A lysine on a helix of the target, a bacterial BrnT family toxin, reaches into a cluster of side chains from a nanobody, our binder. Every structure and binding outcome here comes from computation, and none has been measured.

Target sequence: MNHLTFEWDSAKDASNLMKHGVSFSEAKTVFTDEFARLIADPDHSEDEDRFLLLGTSINSRLLVVCHCIREGEVIRVISARKADKRERKVYEGYRNA

Starting nanobody: QVQLVESGGGLVQAGGSLRLSCAASGSIFSIYDMGWYRQAPGKERELVAAIKSRDGSTYYADSVKGRFTISRDNAKNTVYLQMNSLKPEDTAVYYCAAEDYYTGREYWGQGTQVTVSS

Predicted complex (target, then binder):
Amino acid sequence: MNHLTFEWDSAKDASNLMKHGVSFSEAKTVFTDEFARLIADPDHSEDEDRFLLLGTSINSRLLVVCHCIREGEVIRVISARKADKRERKVYEGYRNA
Amino acid sequence: QVQLVESGGGLVQAGGSLRLSCAASGSIFSIYDMGWYRQAPGKERELVAAIKSRDGSTYYADSVKGRFTISRDNAKNTVYLQMNSLKPEDTAVYYCAAEDYYTGREYWGQGTQVTVSS
């Protein structure tokens, strides 16, 4: 998918950058990583429509991007953070398989 | 789920101090990154201070650095904001927020008013 539309709350973008060191402008670039992988949704329950995307940003950082998909296939970025060591091992395993 | 109740707001003269508390109930408190936000009339909500669950590291906005201190007490499921040397520009509604580190889901309190008179 090379032509994706993104949206986000500007205040959440600002706080995410301050708390996690990741802007949503960087987070959206993870969606262009051909090796990005949705990591397991631990509880597909009634209160959730969110996905976690594990992949490399344009700045070569491995990130986890929490998002949901809106009507018209718009991706709403909700949060983003750097991957931890376990998540990095998962990503590297997938990429090298 | 987690429910958050803020307390400790009020009216204080410039130069004074207040201590805000945010009591959490419900889910496992220790997995949440906690933060204090504020919103003055006509302005966007801004992050004031945060404390991470995993390593206890803290963040402060430049406007409050050196005057405000965030802390958490996991045994009491409570996060605090000690506000010293208050200025009129600190006047706002202060909100406690919890963020699930892994999923990004946020929970918010109802807010507590802080008013700093000159």

Numbering is sequential along each chain, not by an antibody scheme. That lysine is target Lys19, and it meets the binder's framework residues Tyr37 and Leu47, CDR2 residues Ala50 and Lys52, and CDR3 residues Glu99 and Glu106. Each step modifies the reference, the best design so far, which at first is the starting nanobody.

## Step 1: Position 104

Q: Binder Gly104, in CDR3, only grazes target Arg50, Ile78 and Ser79. What does G104Y do?

A: Computed binding goes down, and the replacement is dropped. No reliable pose emerges; perhaps a rigid aromatic ring fits poorly against these target strands.

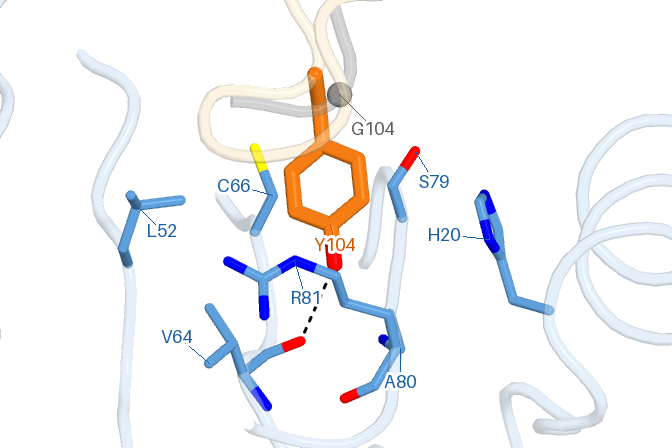
G104Y, with the old residue gray, the new one orange, and target residues including Val64, Ser79 and Arg81 blue. In every panel, a dashed line is a polar contact in that particular model; some don't hold up in repeat predictions, and the text doesn't count them.

## Step 2: Positions 99 and 103

Q: Binder Glu99 forms salt bridges with target Lys12 and Lys19 and a hydrogen bond with His20, while binder Thr103 brushes target Arg50, Leu52, Cys66 and Ser79. How does E99W+T103Y fare?

A: It ranks far lower, so the reference stays. The nanobody's placement becomes uncertain, and either lost charge or added bulk could be responsible.

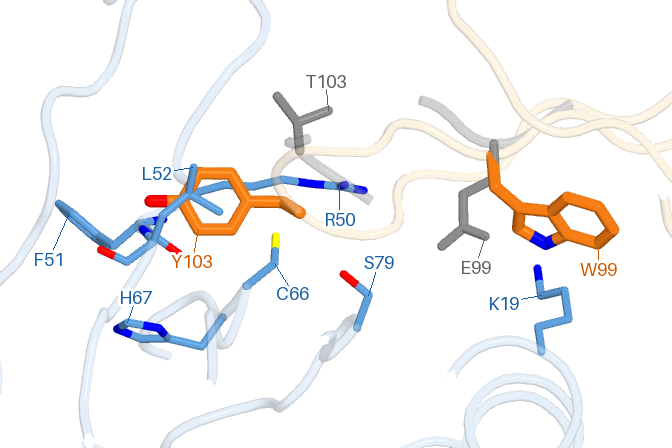
E99W+T103Y laid onto the reference pose, near target Lys19, Arg50 and Cys66.

## Step 3: Proline at 104

Q: Binder Gly104 lies lightly against target Arg50, Ile78 and Ser79. What about G104P?

A: It is predicted to impair binding severely and is discarded. There is no dependable pose. Proline restricts the backbone, possibly forbidding a shape that CDR3 needs.

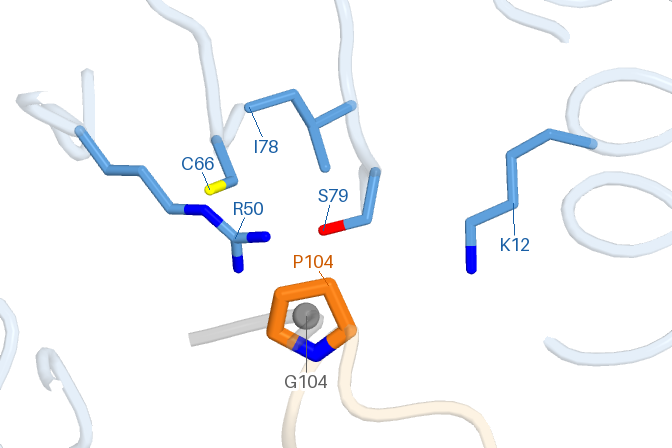
G104P beside target Arg50, Ile78 and Ser79.

## Step 4: Glycine at 99

Q: Binder Glu99 engages target Lys12, Lys19 and His20. What follows from E99G?

A: Computed binding goes down sharply, and glutamate stays. No trustworthy pose remains, which suggests that the carboxylate helps anchor the nanobody to the basic helix.

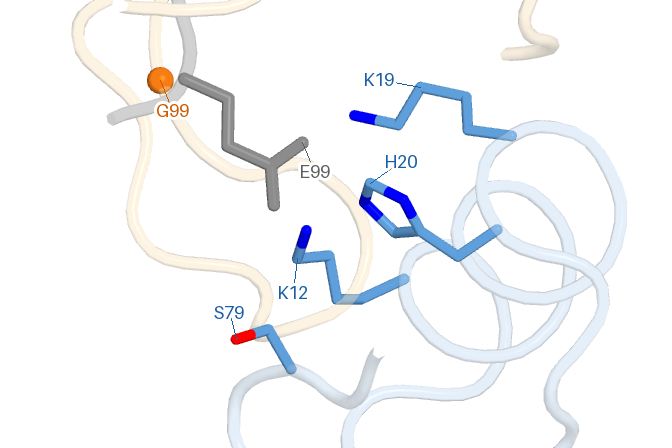
E99G laid onto the reference pose, with target Lys12, Lys19 and His20.

## Step 5: Positions 59, 102 and 106

Q: Binder Tyr59, in CDR2, rests on target Met18. Binder Tyr102 skims target Leu52, Arg81, Asp84 and Arg86, and binder Glu106 pairs with target Lys12 and Lys19. Where does Y59L+Y102R+E106L rank?

A: Far lower, and it is set aside. The complex has no convincing arrangement. Losing the Glu106 salt bridges is a plausible cause, though the three replacements cannot be separated.

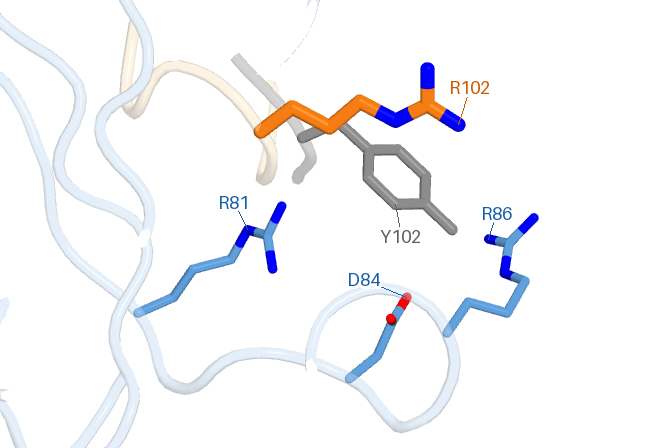
Y102R laid onto the reference pose, near target Arg81, Asp84 and Arg86.

## Step 6: Positions 33, 102 and 105

Q: Binder Asp33, in CDR1, just reaches target His20, and binder Tyr102 just reaches the patch around target Arg81. Binder Arg105 hydrogen-bonds to the target's Asp47 backbone, near its like-charged Arg50. What does D33E+Y102F+R105K bring?

A: The set is computed to be strongly unfavorable and is not kept. Each replacement preserves chemical class, and with no reliable pose, contacts cannot explain the loss.

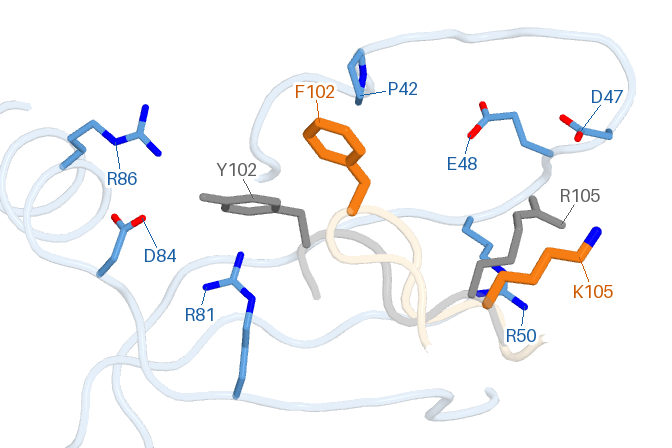
Y102F+R105K laid onto the reference pose, with target Asp47, Arg50 and Arg81.

## Step 7: Aspartate at 99

Q: Binder Glu99 offers its carboxylate to target Lys12, Lys19 and His20. How does E99D, the same charge on a shorter arm, compare?

A: It is far inferior by the score, leaving the reference unchanged. The pose is uncertain. Reach apparently matters here as well as charge.

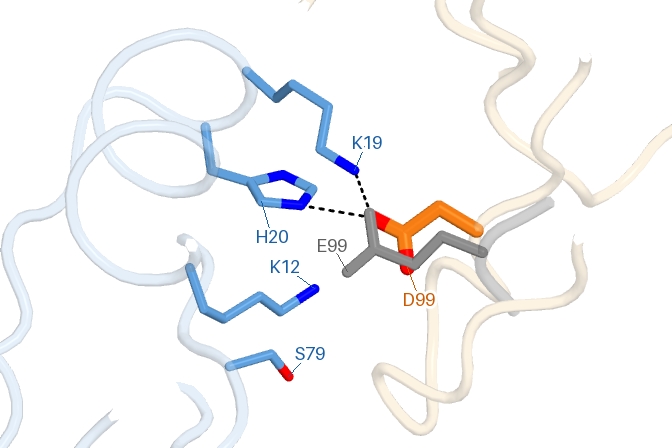
E99D with target Lys12, Lys19 and His20.

## Step 8: Positions 99 and 106

Q: Binder Glu99 and Glu106 both form salt bridges with target Lys12 and Lys19. What happens with E99L+E106R?

A: Computed binding goes far down, so both glutamates stay. No credible pose is found, probably because the pair removes both acids and brings positive charge toward the lysines.

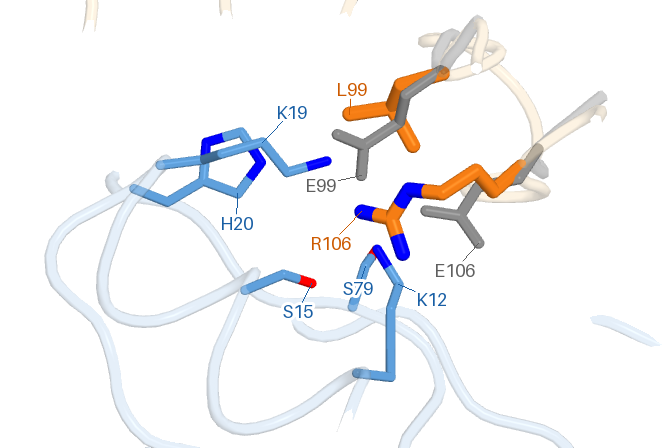
E99L+E106R laid onto the reference pose, near target Lys12, Ser15 and Lys19.

## Step 9: Positions 59 and 99

Q: Binder Tyr59 leans on target Met18, and binder Glu99 meets target Lys12, Lys19 and His20. How does Y59N+E99N do?

A: It ranks much lower and is dropped. Its placement is unresolved. Asparagine lacks glutamate's charge and length, consistent with the other losses at 99, although Y59N may contribute.

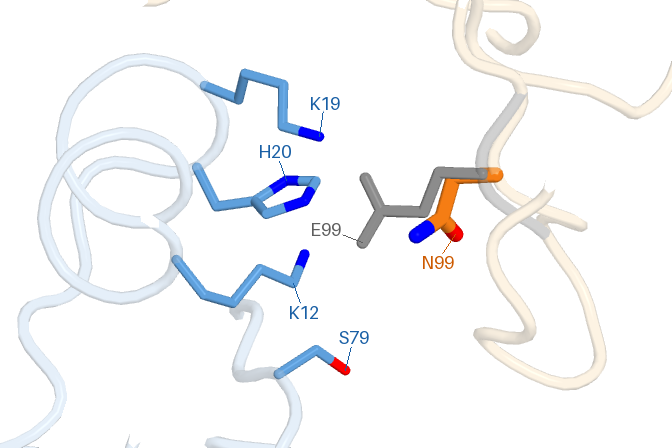
E99N laid onto the reference pose, beside target Lys12, Lys19 and His20.

## Step 10: Glutamate at 59

Q: Binder Tyr59 lies against target Met18. What is the effect of Y59E?

A: It is predicted to improve binding, and this design becomes the reference. Glu59 still rests on Met18, so that contact does not explain the gain. Extra negative charge near a lysine-bearing helix may help.

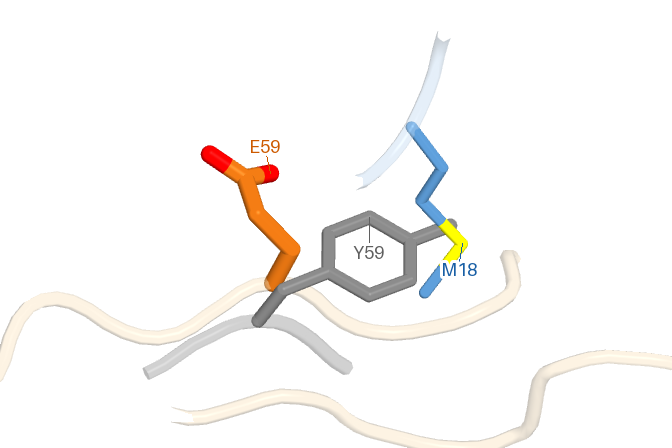
Y59E beside target Met18.

## Step 11: Positions 33, 102 and 105

Q: In this reference, binder Asp33 grazes target His20, the binder's Tyr102 backbone hydrogen-bonds to target Arg81, and binder Arg105 sits near target Arg50. What comes of D33S+Y102L+R105Y?

A: Computed binding goes down steeply, and the reference holds. Without a dependable pose, the contacts offer no explanation, and no single replacement can be blamed.

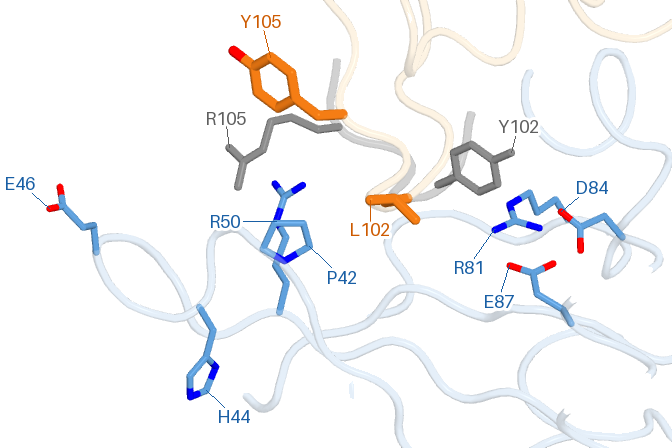
Y102L+R105Y with target Pro42, Arg50 and Arg81.

## Step 12: Positions 100, 104 and 105

Q: Binder Asp100 has no steady partner on the target, binder Gly104 brushes target Lys12, Arg50 and Ser79, and binder Arg105 lies near target Arg50. How does D100N+G104M+R105K compare?

A: It is superior by the score, and all three replacements are carried forward. Met104 settles against target Val64, Ser79, Ala80 and Arg81. Lys105 contacts target Asp43 and forms a salt bridge with Glu46, while Asn100 grazes Asp43. Binder Thr103 gains packing against target Pro42 and Asp43, plus a hydrogen bond to the latter. Binder Ala50 and Tyr101 lose their packing against target Lys19 and Arg81, respectively.

Flexible methionine may fit the strand surface while its neighbors engage the acidic loop, but the credit belongs to the set.

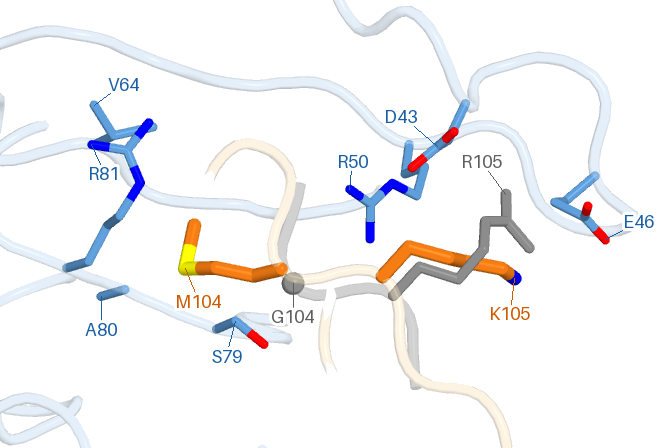
G104M+R105K with target Asp43, Glu46, Val64 and Ala80.

## Step 13: Valine at 105

Q: Binder Lys105 lies along target Asp43 and pairs with Glu46. What does K105V do?

A: It is predicted to impair binding greatly, so lysine stays. No reliable pose results. A short, branched, nonpolar side chain probably suits this acidic loop poorly.

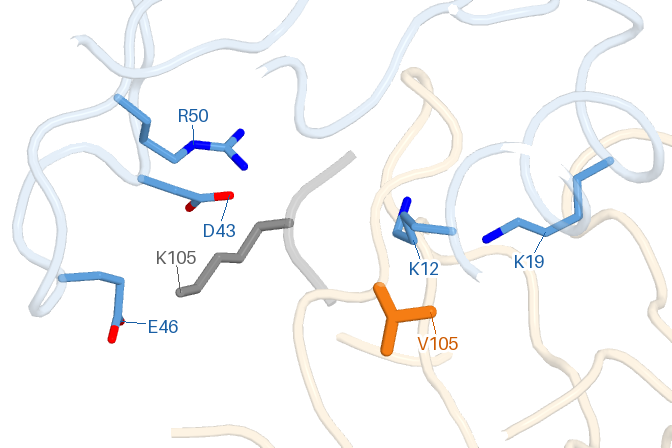
K105V laid onto the reference pose, near target Asp43, Glu46 and Arg50.

## Step 14: Positions 31, 104 and 105

Q: Binder Ile31, in CDR1, makes no lasting target contact, Met104 covers the target's strands, and Lys105 meets its acidic loop. Where does I31T+M104G+K105Y land?

A: It ranks lower and is not kept. Thr31 remains unengaged, Gly104 only skims the surface, and Tyr105 rests on target Arg50. Binder Thr103 loses its hold on target Pro42 and Asp43, although binder Ala50 and Glu106 regain packing against the helix lysines. The lost strand and loop contacts likely outweigh those gains.

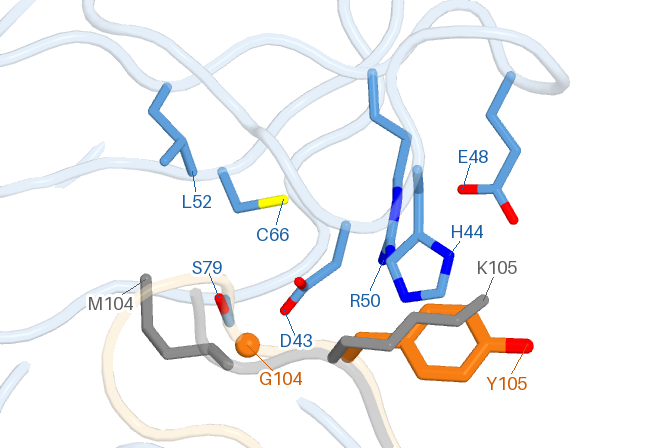
M104G+K105Y with target Asp43, Arg50 and Ser79.

## Step 15: Positions 99, 104 and 106

Q: Binder Glu99 engages target Lys19 and His20, binder Met104 lies on the strands, and binder Glu106 bridges target Lys12 and Lys19. What about E99Y+M104N+E106Q?

A: The combination is computed to be highly unfavorable and is discarded. Its pose is uncertain. Losing both acids and a nonpolar contact could weaken two parts of the interface at once.

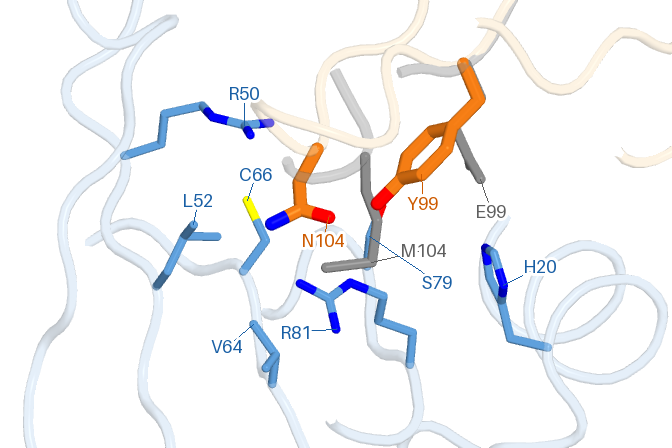
E99Y+M104N laid onto the reference pose, near target His20, Val64 and Ser79.

## Step 16: Positions 52 and 104

Q: Binder Lys52 hydrogen-bonds to the backbone of target Lys19, and binder Met104 touches target Val64 and Ser79 through Arg81. How does K52L+M104L fare?

A: It is inferior by the score, and the reference stands. Leu52 scarcely reaches Lys19, and Leu104 trades Val64 for target Cys66. Binder Tyr37 loses its hydrogen bond to Lys19, and binder Glu106 its salt bridge there. That looser grip may explain the drop, and either replacement could cause it.

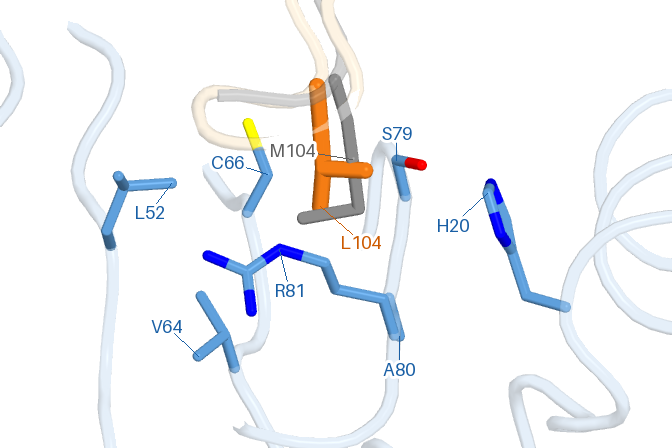
M104L with target Val64, Cys66, Ser79 and Arg81.

## Step 17: Positions 52 and 102

Q: Binder Lys52 bonds to the target's Lys19 backbone, while binder Tyr102 rests on target Pro42 and uses its own backbone to bond with target Arg81. What follows from K52D+Y102K?

A: Computed binding goes up, making this the reference. Asp52 has no stable target contact, and Lys102 keeps the backbone hydrogen bond but approaches the like charge of target Arg86. These contacts do not account for the gain, and neither replacement is tested alone.

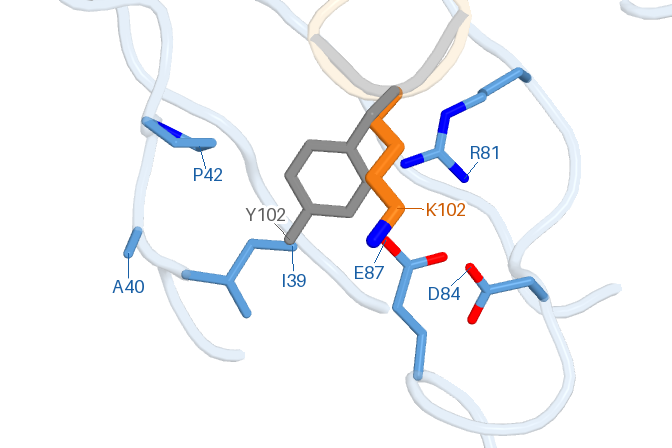
Y102K with target Pro42, Arg81, Asp84 and Glu87.

## Step 18: Positions 59 and 105

Q: Binder Glu59 now only brushes target Met18, while binder Lys105 lies against target Asp43 and Arg50 and pairs with Glu48. What does E59V+K105N do?

A: Computed binding is about the same, and the reference is retained. Val59 sits against Met18, and Asn105 hydrogen-bonds to the side chain and backbone of Asp43. These contacts may offset the lost salt bridge.

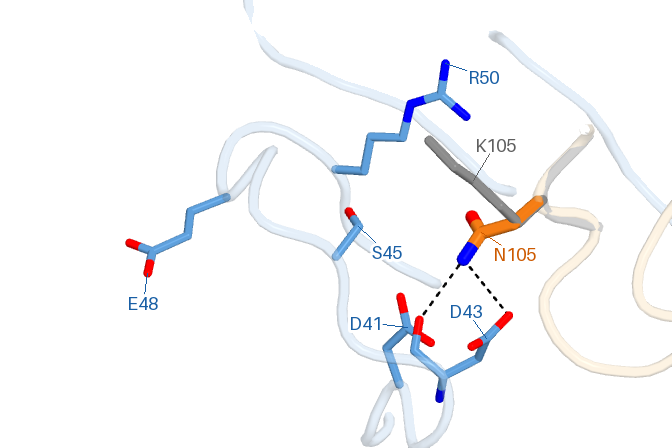
K105N with target Asp43, Glu48 and Arg50.

## The resulting design

The best design is that of step 17, K52D+Y59E+D100N+Y102K+G104M+R105K. It ranks far higher than the start, and its interface is predicted with confidence.

Final nanobody: QVQLVESGGGLVQAGGSLRLSCAASGSIFSIYDMGWYRQAPGKERELVAAIDSRDGSTEYADSVKGRFTISRDNAKNTVYLQMNSLKPEDTAVYYCAAENYKTMKEYWGQGTQVTVSS

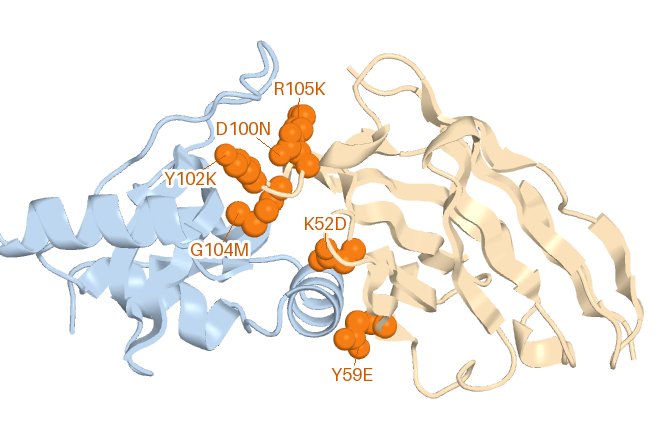
The whole final complex, with the target pale blue, the binder pale orange, and side chains that differ from the start as orange spheres.

## What this target wants

At the target's helix, the predictions favor glutamate at binder position 99, facing Lys19 and His20; even aspartate ranks far lower. Binder Glu106 pairs with target Lys12 and Lys19 and also seems worth keeping, though it is never replaced alone. Binder Tyr37, Leu47 and Ala50 complete the enclosure of Lys19, and glutamate is preferred to tyrosine at binder position 59.

At the target's strands and acidic loop, the favored designs combine a flexible, nonpolar Met104 with a hydrogen-bonding Thr103 and a polar residue at 105, lysine or possibly asparagine. Binder residues 101 and 102 hold target Arg81 through their backbones, and binder Asp52 and Lys102 are supported only as a pair.

The predictions argue against shortening or neutralizing Glu99, against tyrosine or proline at 104, and against valine at 105.